Scientist: The target is ribosome hibernation promoting factor from the Bacteroidota/Chlorobiota group. The site is largely loop, mixing aromatic rings, charged side chains and exposed backbone, so a binder has to cover greasy surface while compensating polar groups for the water they lose. The starting design is an 84-residue minibinder.

Target: MKINITSRHFKANDTLQEYVKGKLEDLSKYDEAILHADVILSFEDSANSVQRCEIILKLRDKTLTAKEDSDDFNKSVDMAVEKIETQVHKYKDKHKTEKYSDKDVYKTI

Starting binder: DEALKEFLDEISELLQNMGAELGKPLNKPMYRYVRIVDKYENDPPRLLREIRKLFRRLLREVPGVPEKFKEKFDQIMNDYEASQ

Predicted structure:
């Protein structure tokens, strides 16, 4: 899985980048259908000092998204990854109930 | 443009490392920083003036900033100006 981290108008330090990569790499071991992940980090709203993490996860035939805000990037990353994991499990459950192989033959190779 | 990118990356890392060492996020200074970059990234002389103002304001508002961060800021500014 390819992981791309974008920080809007700042560069995330090494500690933050490593945290994000670690959490996303843990996700990829659950499903080989994951093609890439885009992670967008930003500082929003000066009054409340919001640290936002948005994850856009590309699967073969679907894109999953999560956006979480908190006062700490690591916390926002944790919440966004958890939300993505829930969506990945729902995606896999839908494909798990199709036992007829004709659909497996038509996957996008 | 590559020298400007390296300059901005070093400032961004400096501010984040400062917050980590002080044990509190510097969210308002970081938000001000990202707004300055967004507004003035195509005007480097003004961008530098605004970043100097931001750091001066930060030193007034945040007590106990270790001297090493002021020294690092001066080094980053001097290195970029010398490359121009």
């Amino acid at each position: 899985m390819k992981i791309n981290i974008t920080s809007r108008h700042f560069k995330a330090n090494d500690t933050l980048q490593e945290y994000v990569k670690g959490k996303l790499e843990d996700l990829s071991k659950y499903d080989e259908a994951i093609l890439h992940a885009d992670v967008i980090l930003s500082f929003e709203d000066s009054a409340n000092s919001v640290q936002r993490c948005e994850i856009i996860l590309k699967l073969r035939d679907k894109t999953l998204t999560a956006k979480e805000d908190s006062d700490d990037f690591n916390k926002s990353v944790d919440m966004a990854v958890e939300k993505i994991e829930t969506q990945v499990h729902k995606y896999k459950d839908k494909h798990k109930t199709e036992k007829y192989s004709d659909k497996d033959v038509y996957k996008t190779i | 443009d590559e020298a400007l990118k390296e300059f901005l990356d070093e400032i961004s890392e400096l501010l984040q490392n400062m917050g980590a060492e002080l044990g509190k996020p510097l969210n308002k200074p970081m938000y001000r920083y990202v707004r300055i970059v967004d507004k003035y990234e195509n005007d480097p002389p003004r961008l530098l003036r605004e970043i100097r103002k931001l750091f001066r304001r930060l030193l007034r508002e945040v007590p106990g900033v270790p001297e090493k961060f002021k020294e690092k800021f001066d080094q980053i500014m001097n290195d970029y100006e010398a490359s121009q």

Colleague: All the structures and mutation effects here are inferred from computation, not measured. Each mutant is compared with the template, meaning the best design so far, and mutations are always in the binder.

Scientist: Would the S12→Q + E13→K mutant outcompete the template for the target?

Colleague: No, it is predicted to lose badly. In the template's first helix, S12 lies against target F10 and K11 and hydrogen-bonds to the K11 backbone, while E13 forms a salt bridge with K11. The mutant cannot be placed reliably. Crowding by glutamine or repulsion between lysines could be responsible.

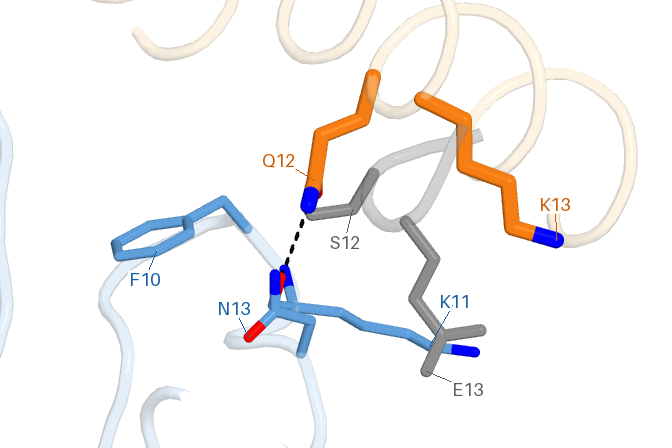
S12→Q + E13→K, with old side chains gray, new ones orange, and target F10, K11 and N13 blue. Only one of the repeated predictions is pictured each time, with dashes for its possible hydrogen bonds; a bond that most other predictions lack is treated as absent in the text.

Scientist: If Q16→K were made, would the binder lose grip?

Colleague: Yes, its predicted grip loosens sharply. Binder Q16 rests against target F10, A12 and N13 and hydrogen-bonds to the backbone of K11 and N13. With lysine, no convincing complex emerges. An amide both donates and accepts hydrogen bonds, whereas lysine only donates, which may suit this loop poorly.

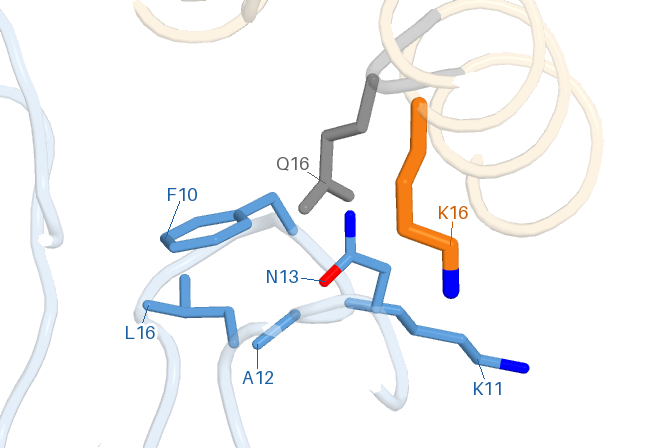
Q16→K beside target F10, K11, A12, N13 and L16.

Scientist: Tell me plainly whether E13→D + M30→Q helps or harms binding.

Colleague: It harms predicted binding severely, leaving the binder's placement uncertain. Aspartate shortens the side chain that pairs with target K11. Glutamine puts a polar group where M30, in the binder's second helix, covers target F10 and F43. Losing that greasy cover could be costly, but the effects cannot be separated here.

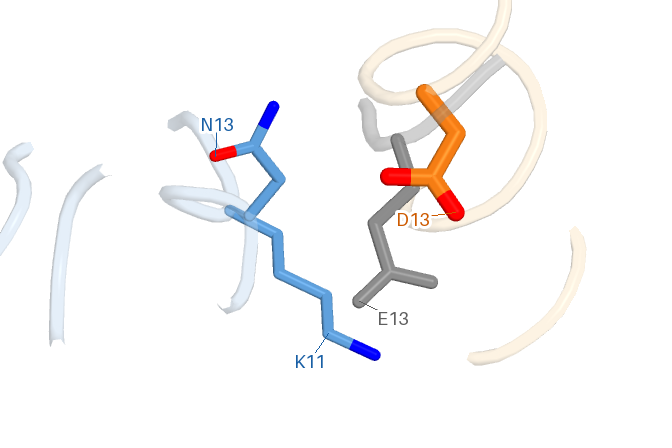
E13→D beside target K11 and N13.

Scientist: Would Q16→K + Y31→A outcompete the template?

Colleague: No, it is expected to lose heavily, and it has no dependable bound arrangement. Besides the Q16 amide, the binder gives up the Y31 ring, which lies along target F43, E44, D45 and S46. Since Q16→K is so damaging alone, this says little about alanine.

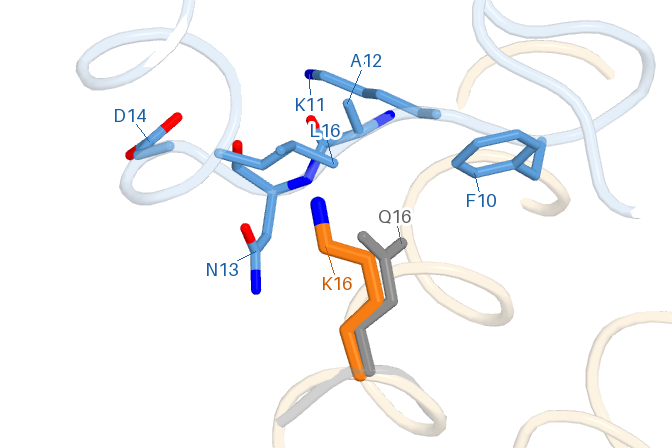
Q16→K, with the mutant laid onto the template's pose, beside target F10 through D14 and L16.

Scientist: Would E13→V cost the binder grip?

Colleague: No, its modelled grip tightens, and this becomes the template. Glutamate pairs with target K11 but also sits near the negative target D14. Valine gives up the salt bridge and nestles against target K11 and N13. Relief from repulsion and added packing plausibly outweigh that loss, even though binder N27 also drops its hydrogen bond to the target S49 backbone.

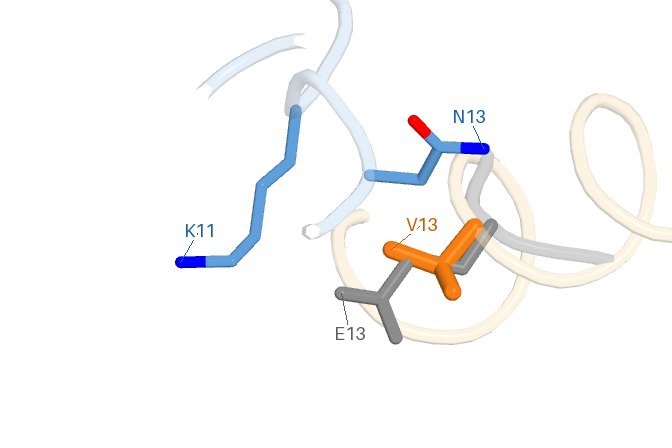
E13→V beside target K11 and N13.

Scientist: Does D38→E help or harm?

Colleague: It helps, by prediction, and joins V13 in the template. Either acid touches target H9 from the second helix. The longer glutamate might meet the ring more comfortably, but the contacts themselves do not explain the gain.

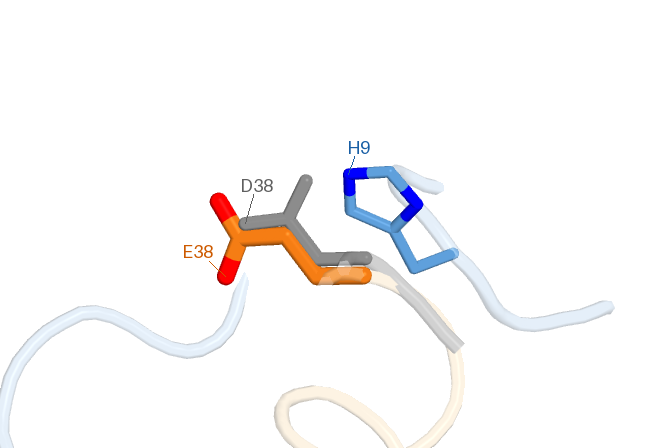
D38→E beside target H9.

Scientist: Would N17→H beat the template to the target?

Colleague: No, it is predicted to lose. Binder N17 hydrogen-bonds to target N13, while histidine makes no lasting contact. The bulkier, stiffer ring probably cannot put a polar atom where the small amide does.

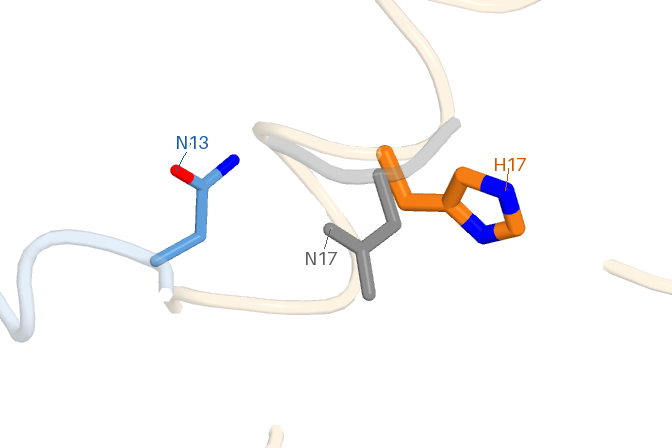
N17→H beside target N13.

Scientist: If S12→Q + V37→L were made, would the grip slacken?

Colleague: Yes, the computed grip slackens greatly, with no trustworthy placement. Both mutations enlarge a contacting side chain: binder S12 sits against the backbone of target K11, and binder V37 against target H9. Both mutants carrying S12→Q fare badly, suggesting limited room there, though neither isolates it.

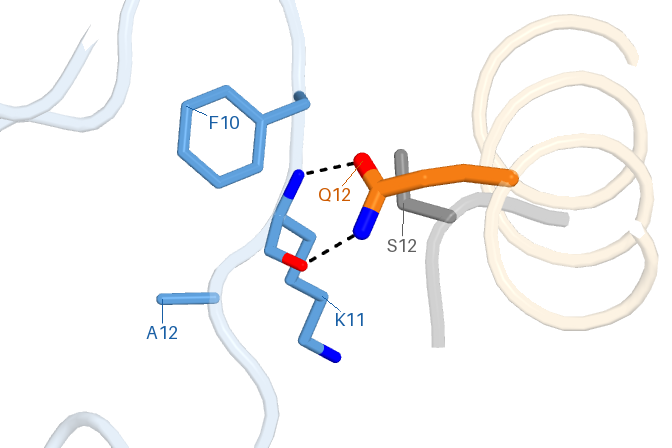
S12→Q beside target F10, K11 and A12.

Scientist: Plainly, does Q16→R help or harm?

Colleague: It harms predicted binding greatly. Arginine reaches target F43 and F73, abandoning glutamine's hydrogen bonds to the loop backbone. Binder V13 and N17 also lose target N13, and binder Y31 loses target S46. The long side chain seems to find room only by unsettling its neighbours.

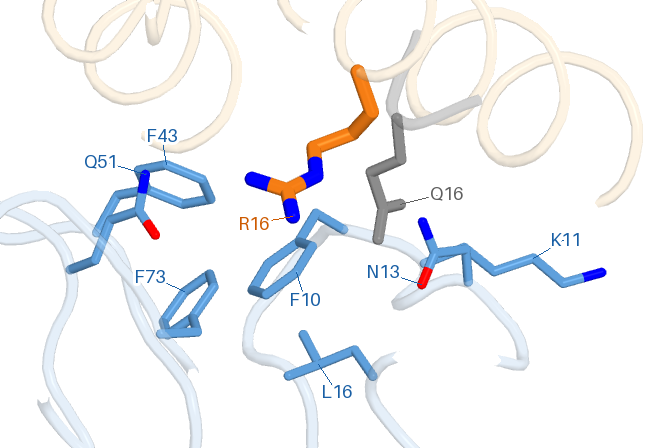
Q16→R among target F10, K11, N13, F43 and F73.

Scientist: Would Q16→K outcompete the template now that both carry V13 and E38?

Colleague: No, it is again predicted to lose by a wide margin. Glutamine's fit against target F10 through N13 gives way to a complex with no settled arrangement. The gains elsewhere apparently cannot compensate for replacing that amide with a charge.

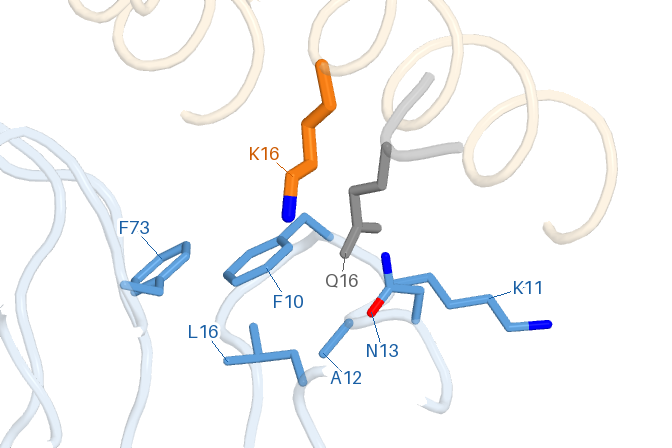
Q16→K beside target F10 through N13, L16 and F73.

Scientist: Would the binder lose grip with Q16→N?

Colleague: Yes, a great deal of its predicted grip. Asparagine keeps the hydrogen bond to the target K11 backbone but loses the one to N13, along with glutamine's packing. Binder V13 and N17 let go of target N13, and binder Y33 leaves target F10. The same amide on a chain one carbon shorter seems unable to span the loop.

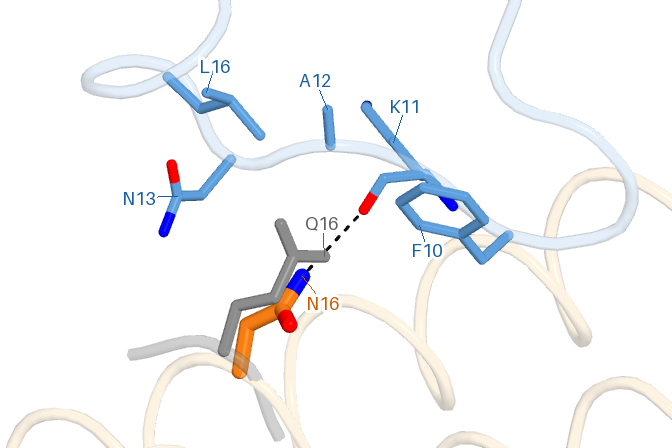
Q16→N beside target F10 through N13 and L16.

Scientist: Is Q16→M a help or a harm?

Colleague: A harm, in the prediction. Methionine still touches target N13, but makes no backbone hydrogen bonds and loses target F10 and A12. Being neutral and close to glutamine in length may explain why it costs less than lysine, arginine or asparagine, yet it cannot supply the amide's chemistry.

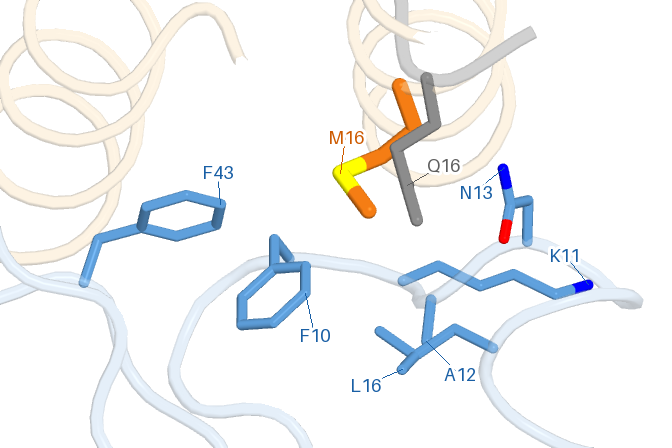
Q16→M beside target F10 through N13, L16 and F43.

Scientist: Would F7→M + A20→L outcompete the template?

Colleague: Yes, it is predicted to win, and both mutations are carried forward. Binder A20 has no stable contact, whereas leucine reaches T15 in a target helix. Binder R35 gains a hydrogen bond to the target F43 backbone, while binder S12 loses its packing against target K11. Position 7 makes no lasting target contact either way. Leucine's added surface is the visible explanation, but methionine could contribute indirectly.

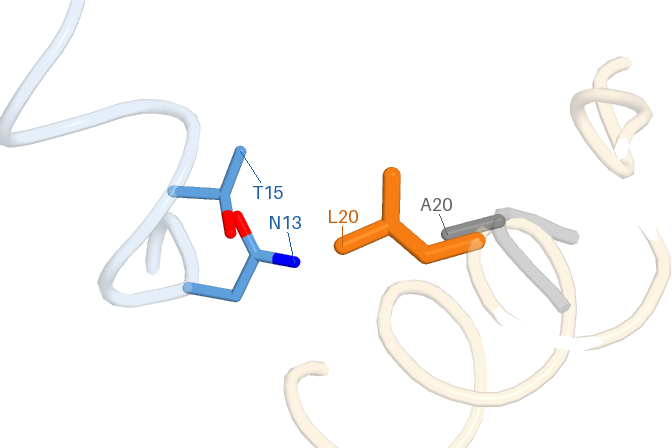
A20→L beside target N13 and T15.

Scientist: If D9→E + Y31→T were made, would the binder's hold loosen?

Colleague: Yes, its modelled hold loosens. Either acid at position 9 touches target K11. In this template Y31 covers target D45 and S46, but threonine reaches only S46, and binder Y33 loses target F10. The missing ring looks the likelier cause, although the pairing leaves that open.

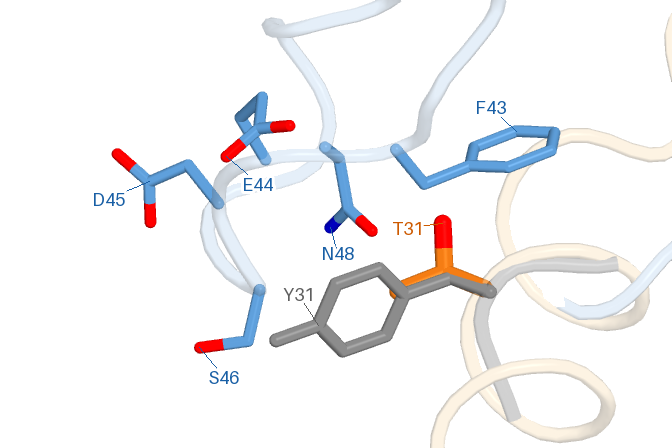
Y31→T beside target F43 through S46 and N48.

Scientist: Tell me whether V34→S helps or harms.

Colleague: It harms the expected binding. Binder V34 sits among the rings of target H9, F10 and F43, and serine retains only H9. Binder S12 regains its packing against target K11, but a small polar residue at position 34 probably leaves the phenylalanines poorly covered.

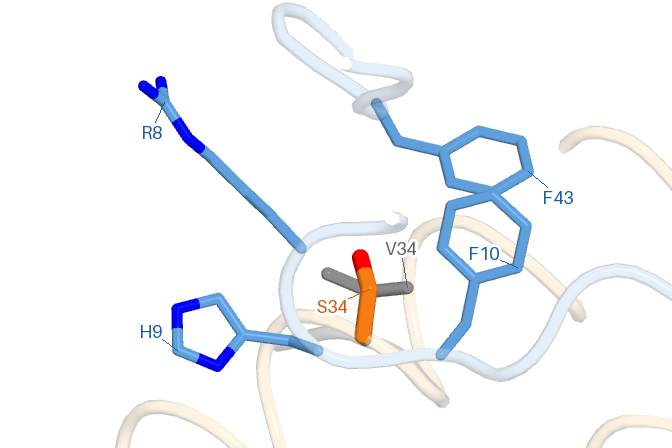
V34→S beside target R8, H9, F10 and F43.

Scientist: Would V34→Y outcompete the template?

Colleague: No, it is predicted to fall far behind. Tyrosine keeps target H9 and F43 and adds R8, but loses F10. Binder Y33, R35 and V37 also lose their contacts with target F10, F43 and H9, respectively. Taken with serine, this suggests a space that wants nonpolar filling but is too tight for a large ring.

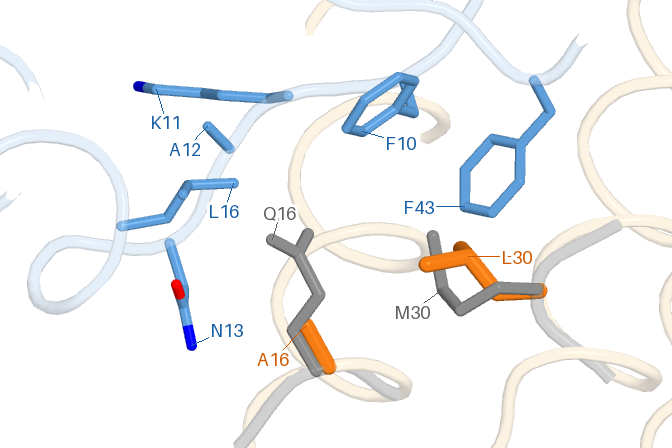
Q16→A + M30→L beside target F10 through N13, L16 and F43.



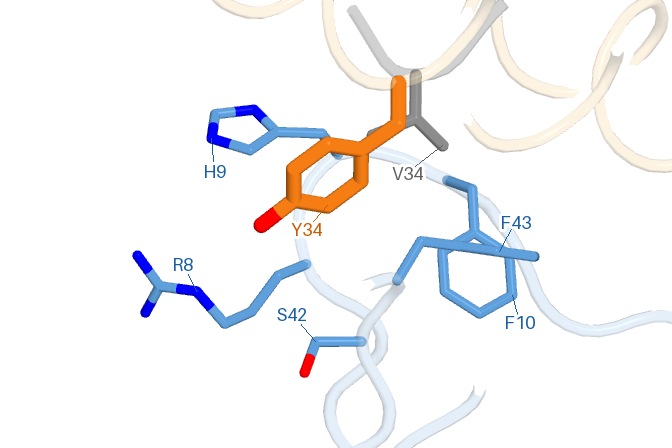
V34→Y beside target R8, H9, F10, S42 and F43.

Scientist: And would Q16→A + M30→L, on that same template, cost the binder grip?

Colleague: Yes, its predicted grip loosens markedly. Alanine touches only target N13 and lacks glutamine's hydrogen bonds. Leucine keeps methionine's contact with target F43 but loses F10. Binder Y33 and V37 also come away from target F10 and H9. Both helices seem to release the loop, and neither mutation can be blamed alone.

Scientist: Which design comes out best overall?

Colleague: The one carrying F7→M + E13→V + A20→L + D38→E. It is predicted to bind far better than the start, with a confidently modelled interface.

Final binder: DEALKEMLDEISVLLQNMGLELGKPLNKPMYRYVRIVEKYENDPPRLLREIRKLFRRLLREVPGVPEKFKEKFDQIMNDYEASQ

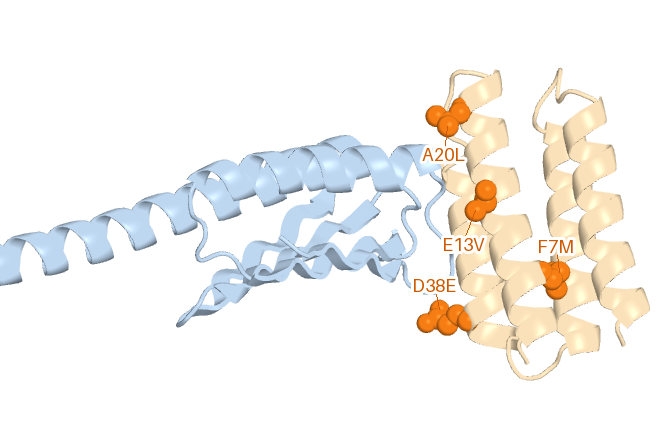
The whole final complex, with the target pale blue, the binder pale orange, and side chains that differ from the start as orange spheres.

Scientist: What does this target want from a binder?

Colleague: On the binder's first helix, the predictions favor glutamine at 16 above all, apparently because it has both the reach and the amide to engage the backbone of target K11 and N13. Around it they favor asparagine at 17, valine over glutamate at 13 near target D14, and probably a small serine at 12. Leucine at 20, reaching target T15, is favored in combination with methionine at 7.

On the second helix, they favor compact, nonpolar valine at 34 among target H9, F10 and F43, and glutamate over aspartate at 38. Binder M30 and Y31 look worth keeping, though that evidence comes from paired mutations. They disfavor a positive charge, a shorter chain or a missing amide at 16, histidine at 17, and either a small polar residue or a bulky ring at 34.